The starting design is a 63-residue minibinder with three helices, modelled against a PKD domain-containing protein from Bacteroidota. All structures and binding changes here are computed, and none has been measured in the lab.

Target: MKATSVLFVAFLFFAASCGKTPFPCFIVSEKEDSIPVNKMVYFNAICSDNAKEYFWAFPNDSVAYEEYVGYIFRDTGNAEVSLMVGNGNKTQRMVKHLHVVQ

Starting design: SIVDEAFDALEAAIRQSPPPVATKMLGILAKAREQRVGDPAKDLRRLRLPYMFHLSELERDAN

Predicted starting complex, target first:
Amino acid sequence: MKATSVLFVAFLFFAASCGKTPFPCFIVSEKEDSIPVNKMVYFNAICSDNAKEYFWAFPNDSVAYEEYVGYIFRDTGNAEVSLMVGNGNKTQRMVKHLHVVQ
Amino acid sequence: SIVDEAFDALEAAIRQSPPPVATKMLGILAKAREQRVGDPAKDLRRLRLPYMFHLSELERDAN
């Protein structure tokens, strides 16, 4: 890792160690085992604890940063949705496996 | 612009990350560059969690 990359990594990981550990939690607007394909589905991270920042990973490299977001699944079958939350220093993530149906 | 230079430097640094992380982060960086707000601190801060996420994914897959 070159000097420039070390500064970049250090900048990304600069820590204020006083924050409480964040806990990810999210609610899906549809039943997780019966997610409708080609319809907007909503994801709400309001139940998360000690969270100041949000990152969502949806299928097909789709991402989002808001507490409340919508996503449209285009393929049936199993889909993975991840939420990572942060408090400015510490981060935690969770994953849900959804079943998308016609 | 200062924001463009910040994105270019971030891209260069991301390309030196482990390949699985670099591949994912380059896509996220490209979208962030398109959707930038023009404030370097805010635009760059949005990439921290995605980077941490993909590092954690790499560690999970390695074990």

The binder rests helices 2 and 3 on the target's strands and nearby loops. From helix 3, Leu49, Pro50, Met52 and Phe53 cover a hydrophobic patch around target Phe55 and Met84, while Arg48 and Glu57 form salt bridges with target Glu53 and Arg93, respectively. From helix 2, Ile28 lies against target Phe55 and Val63, and Lys24 pairs with target Asp61.

Each candidate is compared with the parent, the best design so far. Mutations are always in the binder.

## Candidate 1

What happens when Leu47, in helix 3, changes to Gln?

Prediction: A large loss. Leu47 only grazes target Tyr65, yet with Gln the model cannot place the binder reliably. The leucine may help hold the binder's own helices together, which a polar amide would do less well.

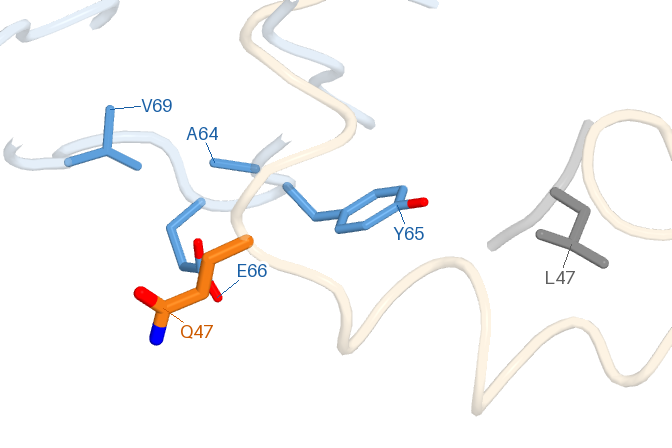
Leu47 to Gln, overlaid on the parent's pose near target Tyr65 and Glu66, with the old side chain gray, the new one orange and target residues blue. These views use one predicted model apiece and draw its polar contacts as dashes; only those that persist from model to model count as bonds in the text.

## Candidate 2

How does Gln16 to Tyr, in helix 1, fare?

Prediction: The modelled interface deteriorates sharply. Gln16 has no lasting contact with the target, so the contacts do not explain why Tyr leaves the docking uncertain.

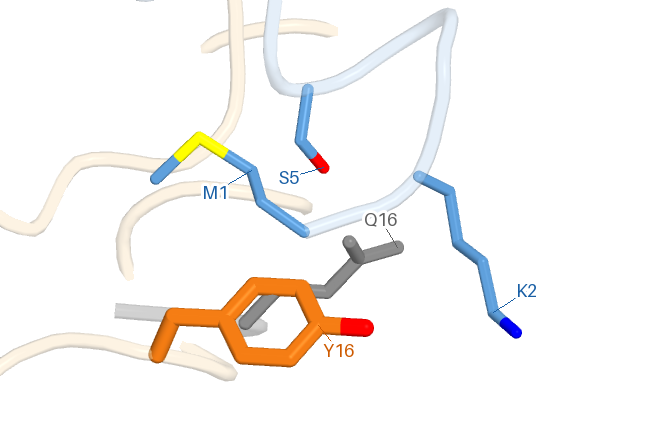
Gln16 to Tyr, overlaid on the parent's pose near target Met1, Lys2 and Ser5.

## Candidate 3

What does Leu49 to Phe do in helix 3?

Prediction: It is expected to hurt. Leu49 nestles among target Glu53, Tyr54, Phe55, Met84, Val85 and Thr91, whereas Phe yields no dependable pose. Both are hydrophobic, so the rigid, larger ring probably fits this site less well.

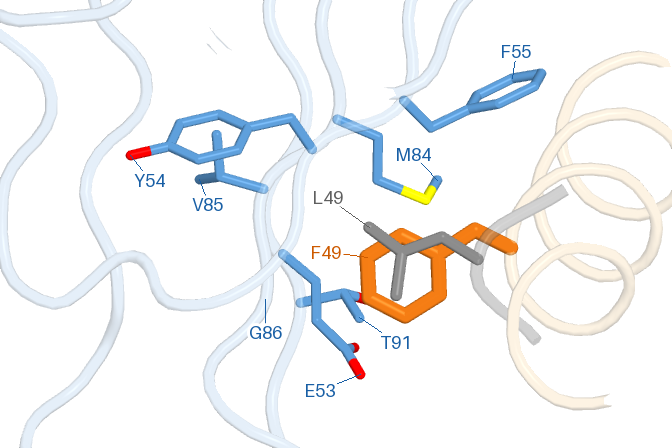
Leu49 to Phe, with target Glu53, Phe55, Met84 and Thr91.

## Candidate 4

What follows from Ser56 to Asp, in helix 3?

Prediction: It is predicted to destabilize the complex. Ser56 brushes target Met84 and Arg93, and with Asp the binder's placement becomes unclear. A carboxylate could in principle pair with the arginine, but may be costly to bury beside the methionine.

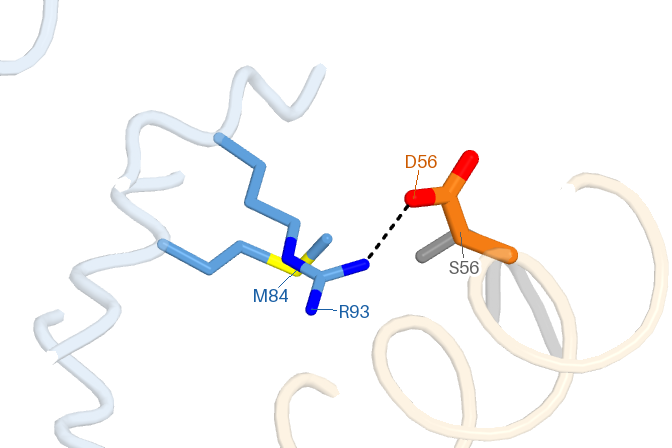
Ser56 to Asp, with target Met84 and Arg93.

## Candidate 5

How does Asp61 to Tyr, near the end of helix 3, compare?

Prediction: The modelled interface improves greatly, and this candidate becomes the parent. Neither side chain holds a steady target contact, but the binder shifts. Its Lys24 trades target Asp61 for a salt bridge with Glu80, also approaching the like-charged Arg93. Binder Ile28 gains target Asp61, while Leu49 leaves target Tyr54 and Met84. The benefit seems indirect, perhaps arising from this repositioning.

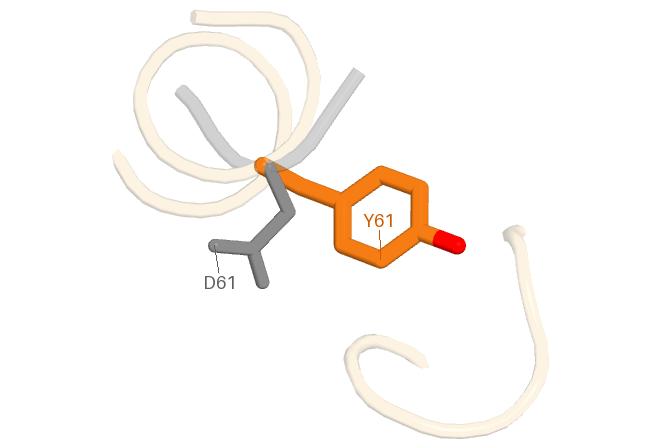
Binder Asp61 to Tyr, with no target residue near enough to draw.

## Candidate 6

What is the effect of Met52 to Glu, in helix 3?

Prediction: It is expected to hurt badly. Met52 lies against target Met84 and Thr91, and the Glu variant finds no convincing pose. A charge likely makes a poor substitute for flexible, nonpolar packing here.

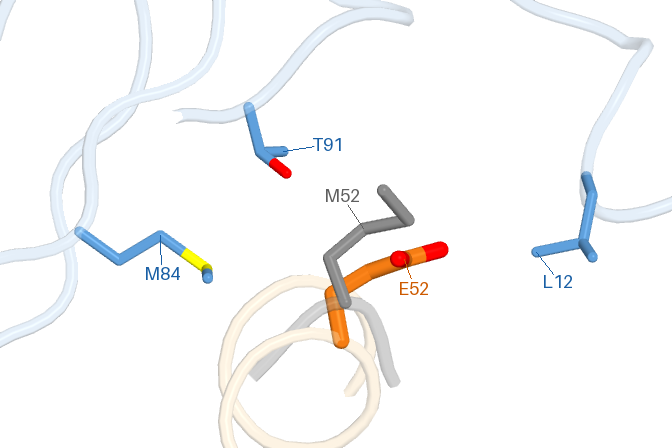
Met52 to Glu, with target Leu12, Met84 and Thr91.

## Candidate 7

What if Arg46 to Gln and Phe53 to Val are combined in helix 3?

Prediction: A large loss. In the parent, Arg46 leans on target Tyr65, and Phe53 spans target Phe55, Ala57, Ser82, Met84 and Arg93. The candidate cannot be docked with confidence. Valine would cover far less of that surface, though either mutation could be responsible.

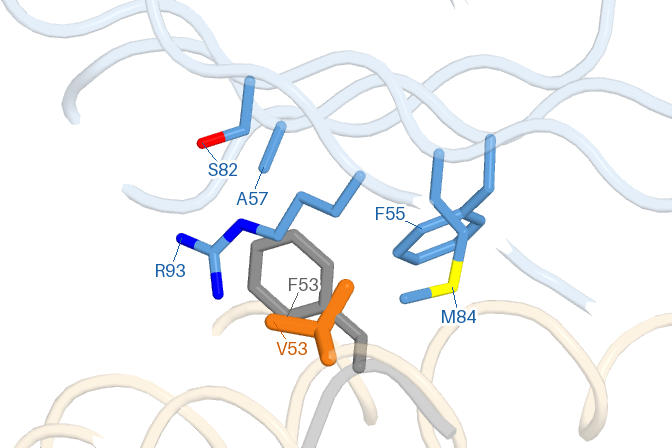
Phe53 to Val, overlaid on the parent's pose with target Phe55, Met84 and Arg93.

## Candidate 8

What comes of Thr23 to Arg, in helix 2?

Prediction: It is predicted to stabilize the complex, and Arg23 is carried forward. Neither residue touches the target consistently, so the contacts offer no explanation. Arginine generally favors helices more than threonine does, which might contribute.

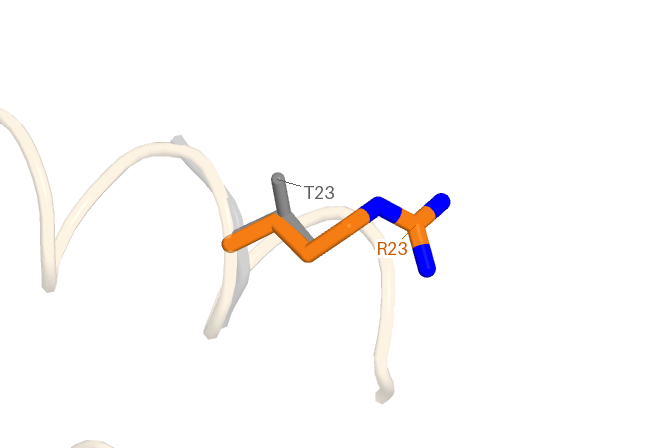
Thr23 to Arg, with no target residue near enough to draw.

## Candidate 9

How does the complex respond to Ile28 to Val, in helix 2?

Prediction: The modelled interface deteriorates markedly. Valine, one carbon smaller, reaches the same target residues as isoleucine: Phe55, Asp61 and Val63. Packing may be looser in this parent, but the contacts alone do not account for so large a change.

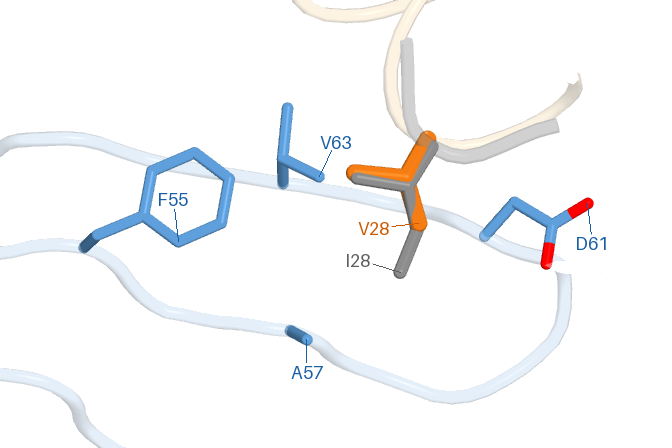
Ile28 to Val, with target Phe55, Asp61 and Val63.

## Candidate 10

What do Gln16 to Met, in helix 1, and Lys31 to Leu, in helix 2, do together?

Prediction: They are expected to hurt considerably, and no clear pose emerges. Gln16 only skims target Lys2, while Lys31 rests on target Asp61 and hydrogen-bonds to the backbone of Asn60. A leucine side chain cannot make that bond, a plausible cause that this pair does not isolate.

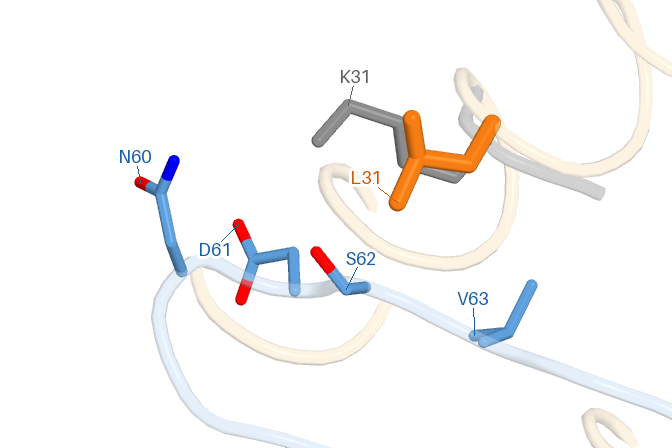
Lys31 to Leu, overlaid on the parent's pose with target Asn60 and Asp61.

## Candidate 11

How do Arg48 to Lys and Pro50 to Phe, both in helix 3, fare?

Prediction: They are predicted to destabilize the complex severely. Arg48 touches target Phe13 and Gly88, pairs with Glu53 and hydrogen-bonds to the Asn89 backbone. Pro50 sits on target Phe55. With both replaced, the docking is unresolved. Lysine keeps the charge but has fewer hydrogen-bond donors, and phenylalanine may crowd the site, so either could matter.

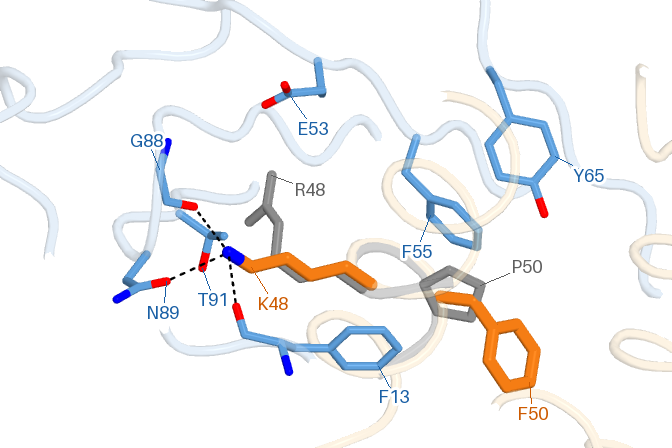
Arg48 to Lys and Pro50 to Phe, with target Glu53, Phe55 and Asn89.

## Candidate 12

What does Tyr51 to Lys do in helix 3?

Prediction: A large loss. Tyr51 lies against Val9 and Phe13 in the target's hydrophobic N-terminal stretch, and Lys leaves the binder without a reliable placement. Those nonpolar neighbors probably suit a ring better than a charge.

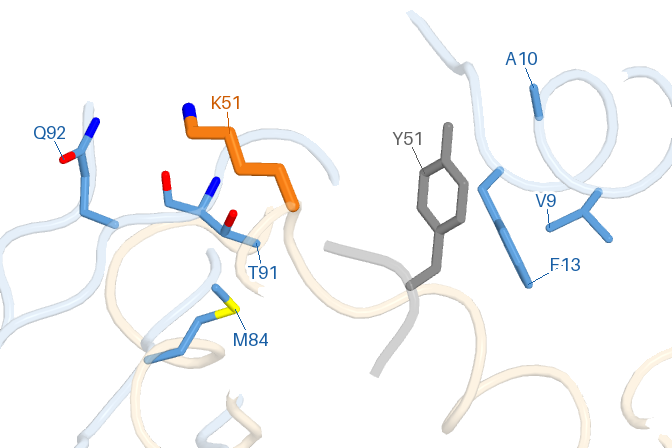
Tyr51 to Lys, overlaid on the parent's pose with target Val9 and Phe13.

## Candidate 13

What happens with Lys24 to Arg, in helix 2, plus Arg46 to Tyr, in helix 3?

Prediction: The modelled interface deteriorates steeply. Arg24 keeps the salt bridge to target Glu80, and Tyr46 still meets target Tyr65, adding a backbone hydrogen bond. Binder Leu49 and Ser56 also gain packing. However, binder Ile28 leaves target Phe55, and binder Gln35 and Arg48 lose their bonds to the target backbone at Val63 and Asn89. These losses may outweigh the gains, but neither mutation can be singled out.

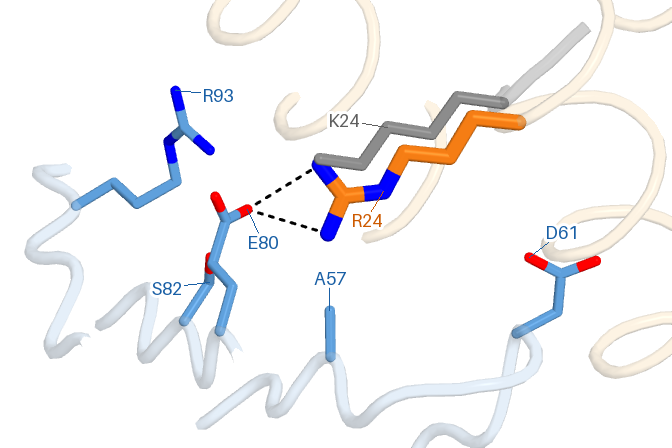
Lys24 to Arg, with target Asp61, Glu80 and Arg93.

## Candidate 14

How does Ala9 to Asn, in helix 1, compare?

Prediction: It is expected to hurt. Ala9 lightly touches target Phe8 and Val9, while Asn makes no regular contact. Binder Glu57 moves away from the like-charged target Glu80, evidently without compensating. Asparagine's lower helix propensity may be the cost.

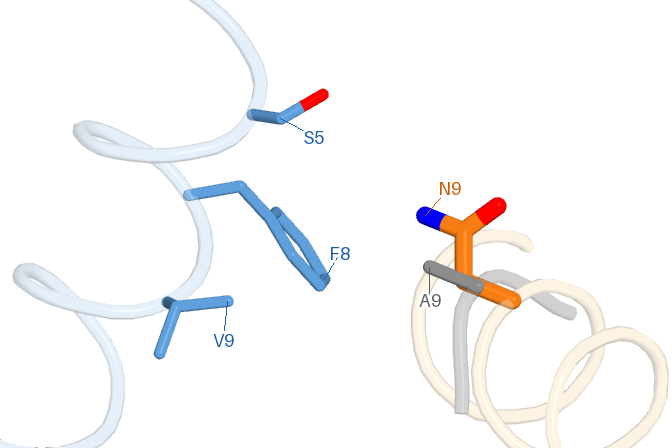
Ala9 to Asn, with target Ser5, Phe8 and Val9.

## Candidate 15

What follows from Ile28 to Tyr, in helix 2, with Tyr51 to Glu, in helix 3?

Prediction: A large loss, with no trustworthy pose. Tyrosine may be too bulky for Ile28's place among target Phe55, Asp61 and Val63. Glu51, like Lys51 earlier, would bring a charge toward target Val9 and Phe13. Their separate effects are unknown.

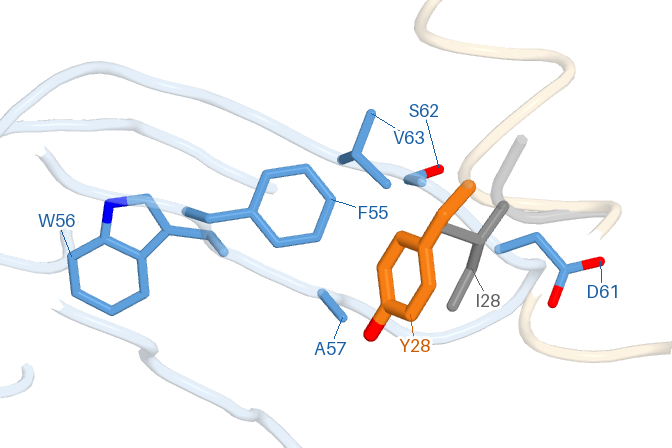
Ile28 to Tyr, overlaid on the parent's pose with target Phe55, Asp61 and Val63.

## Candidate 16

What do Gln35 to Ala, in helix 2, and Pro50 to Val, in helix 3, do together?

Prediction: They are expected to help, and both pass into the new parent. Ala35 gives up glutamine's hydrogen bond to the target Val63 backbone and now only grazes Tyr65. Val50 keeps proline's contact with target Phe55. Binder Leu49 regains target Met84 but leaves Tyr65, Ile28 leaves target Phe55, and Arg48 loses its salt bridge to target Glu53. Valine restores a backbone NH and might let helix 3 settle better, though the credit belongs to the pair.

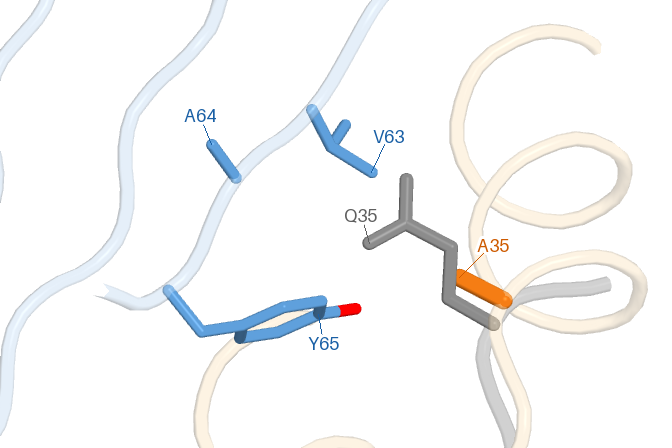
Gln35 to Ala, with target Val63, Ala64 and Tyr65.

## Candidate 17

What does Ile28 to Val, in helix 2, do in this parent?

Prediction: The modelled interface is essentially unchanged, and Ile28 stays. Valine keeps target Asp61 but loses Val63, and binder Phe53 loses target Ser82. The same mutation brought a large predicted loss earlier, when Ile28 also touched target Phe55. Without that contact, its extra carbon may matter less.

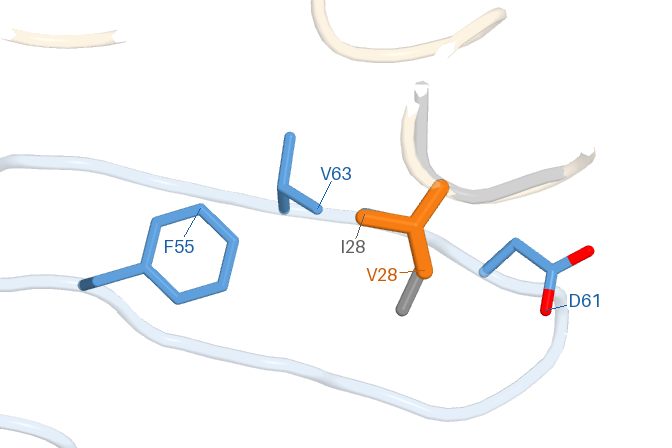
Ile28 to Val, with the parent overlaid on the new pose near target Phe55, Asp61 and Val63.

## Candidate 18

What is the effect of Arg48 to Phe, in helix 3?

Prediction: It is predicted to destabilize the complex greatly. The ring meets target Phe13 and Asn89 but cannot reproduce arginine's hydrogen bond to the Asn89 backbone. The binder shifts: its Arg45 pairs with target Glu53 and its Leu49 gains target Tyr54 and Thr91, while Lys24 and Ile28 lose target Glu80 and Asp61, respectively. Arg48 may therefore anchor the whole pose.

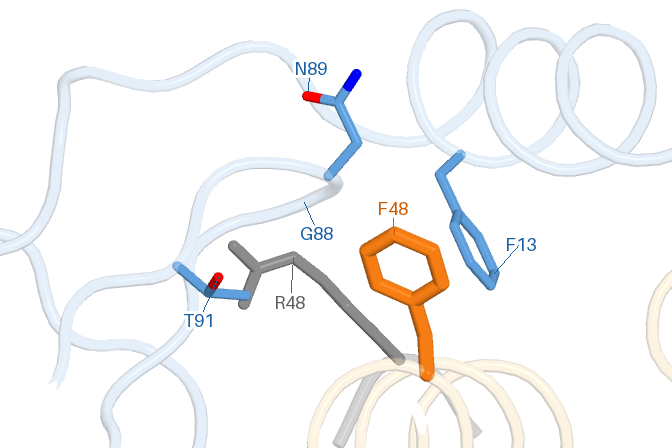
Arg48 to Phe, with the parent overlaid on the new pose near target Phe13, Gly88 and Asn89.

## What this target wants

The best design is candidate 16, which carries Thr23 to Arg, Gln35 to Ala, Pro50 to Val and Asp61 to Tyr. Its interface is modelled with confidence and represents a large predicted gain over the start.

Final design: SIVDEAFDALEAAIRQSPPPVARKMLGILAKAREARVGDPAKDLRRLRLVYMFHLSELERYAN

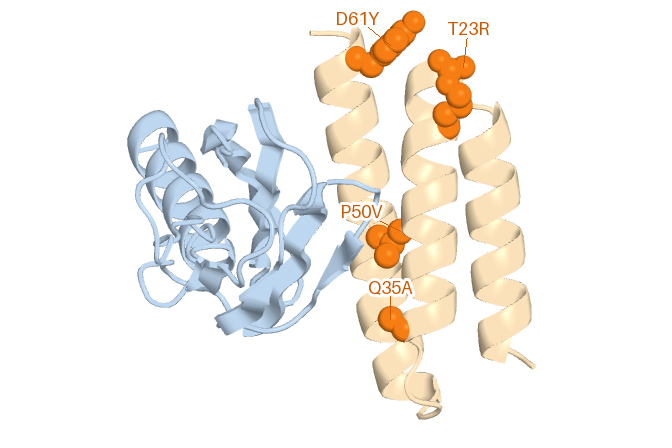
The final complex, with the target pale blue, the binder pale orange and the side chains that differ from the start as orange spheres.

The predictions favor a hydrophobic center on helix 3, with binder Leu49, Val50, Met52 and Phe53 covering target Phe55 and Met84. Position 49 prefers leucine to a ring, and position 52 methionine to an acid. The preferences for a modest side chain at 50 and a broad one at 53 rest on paired mutations and are less certain. On helix 2, a branched aliphatic residue at 28 meets target Asp61 and Val63, with isoleucine the safer choice.

Around this center, the predictions favor polar anchors. Binder Arg48 and Lys31 bond to the target backbone at Asn89 and Asn60, and binder Arg46 pairs with target Glu66. Binder Lys24 and Arg60 engage target Glu80, while Ser56 and Glu57 engage target Arg93. Away from direct contact, Arg23 and Tyr61 each bring a predicted gain.

The models argue against a charge at binder position 51, an acid at 52 or 56, a ring at 16, 48 or 49, and a polar amide at 9 or 47.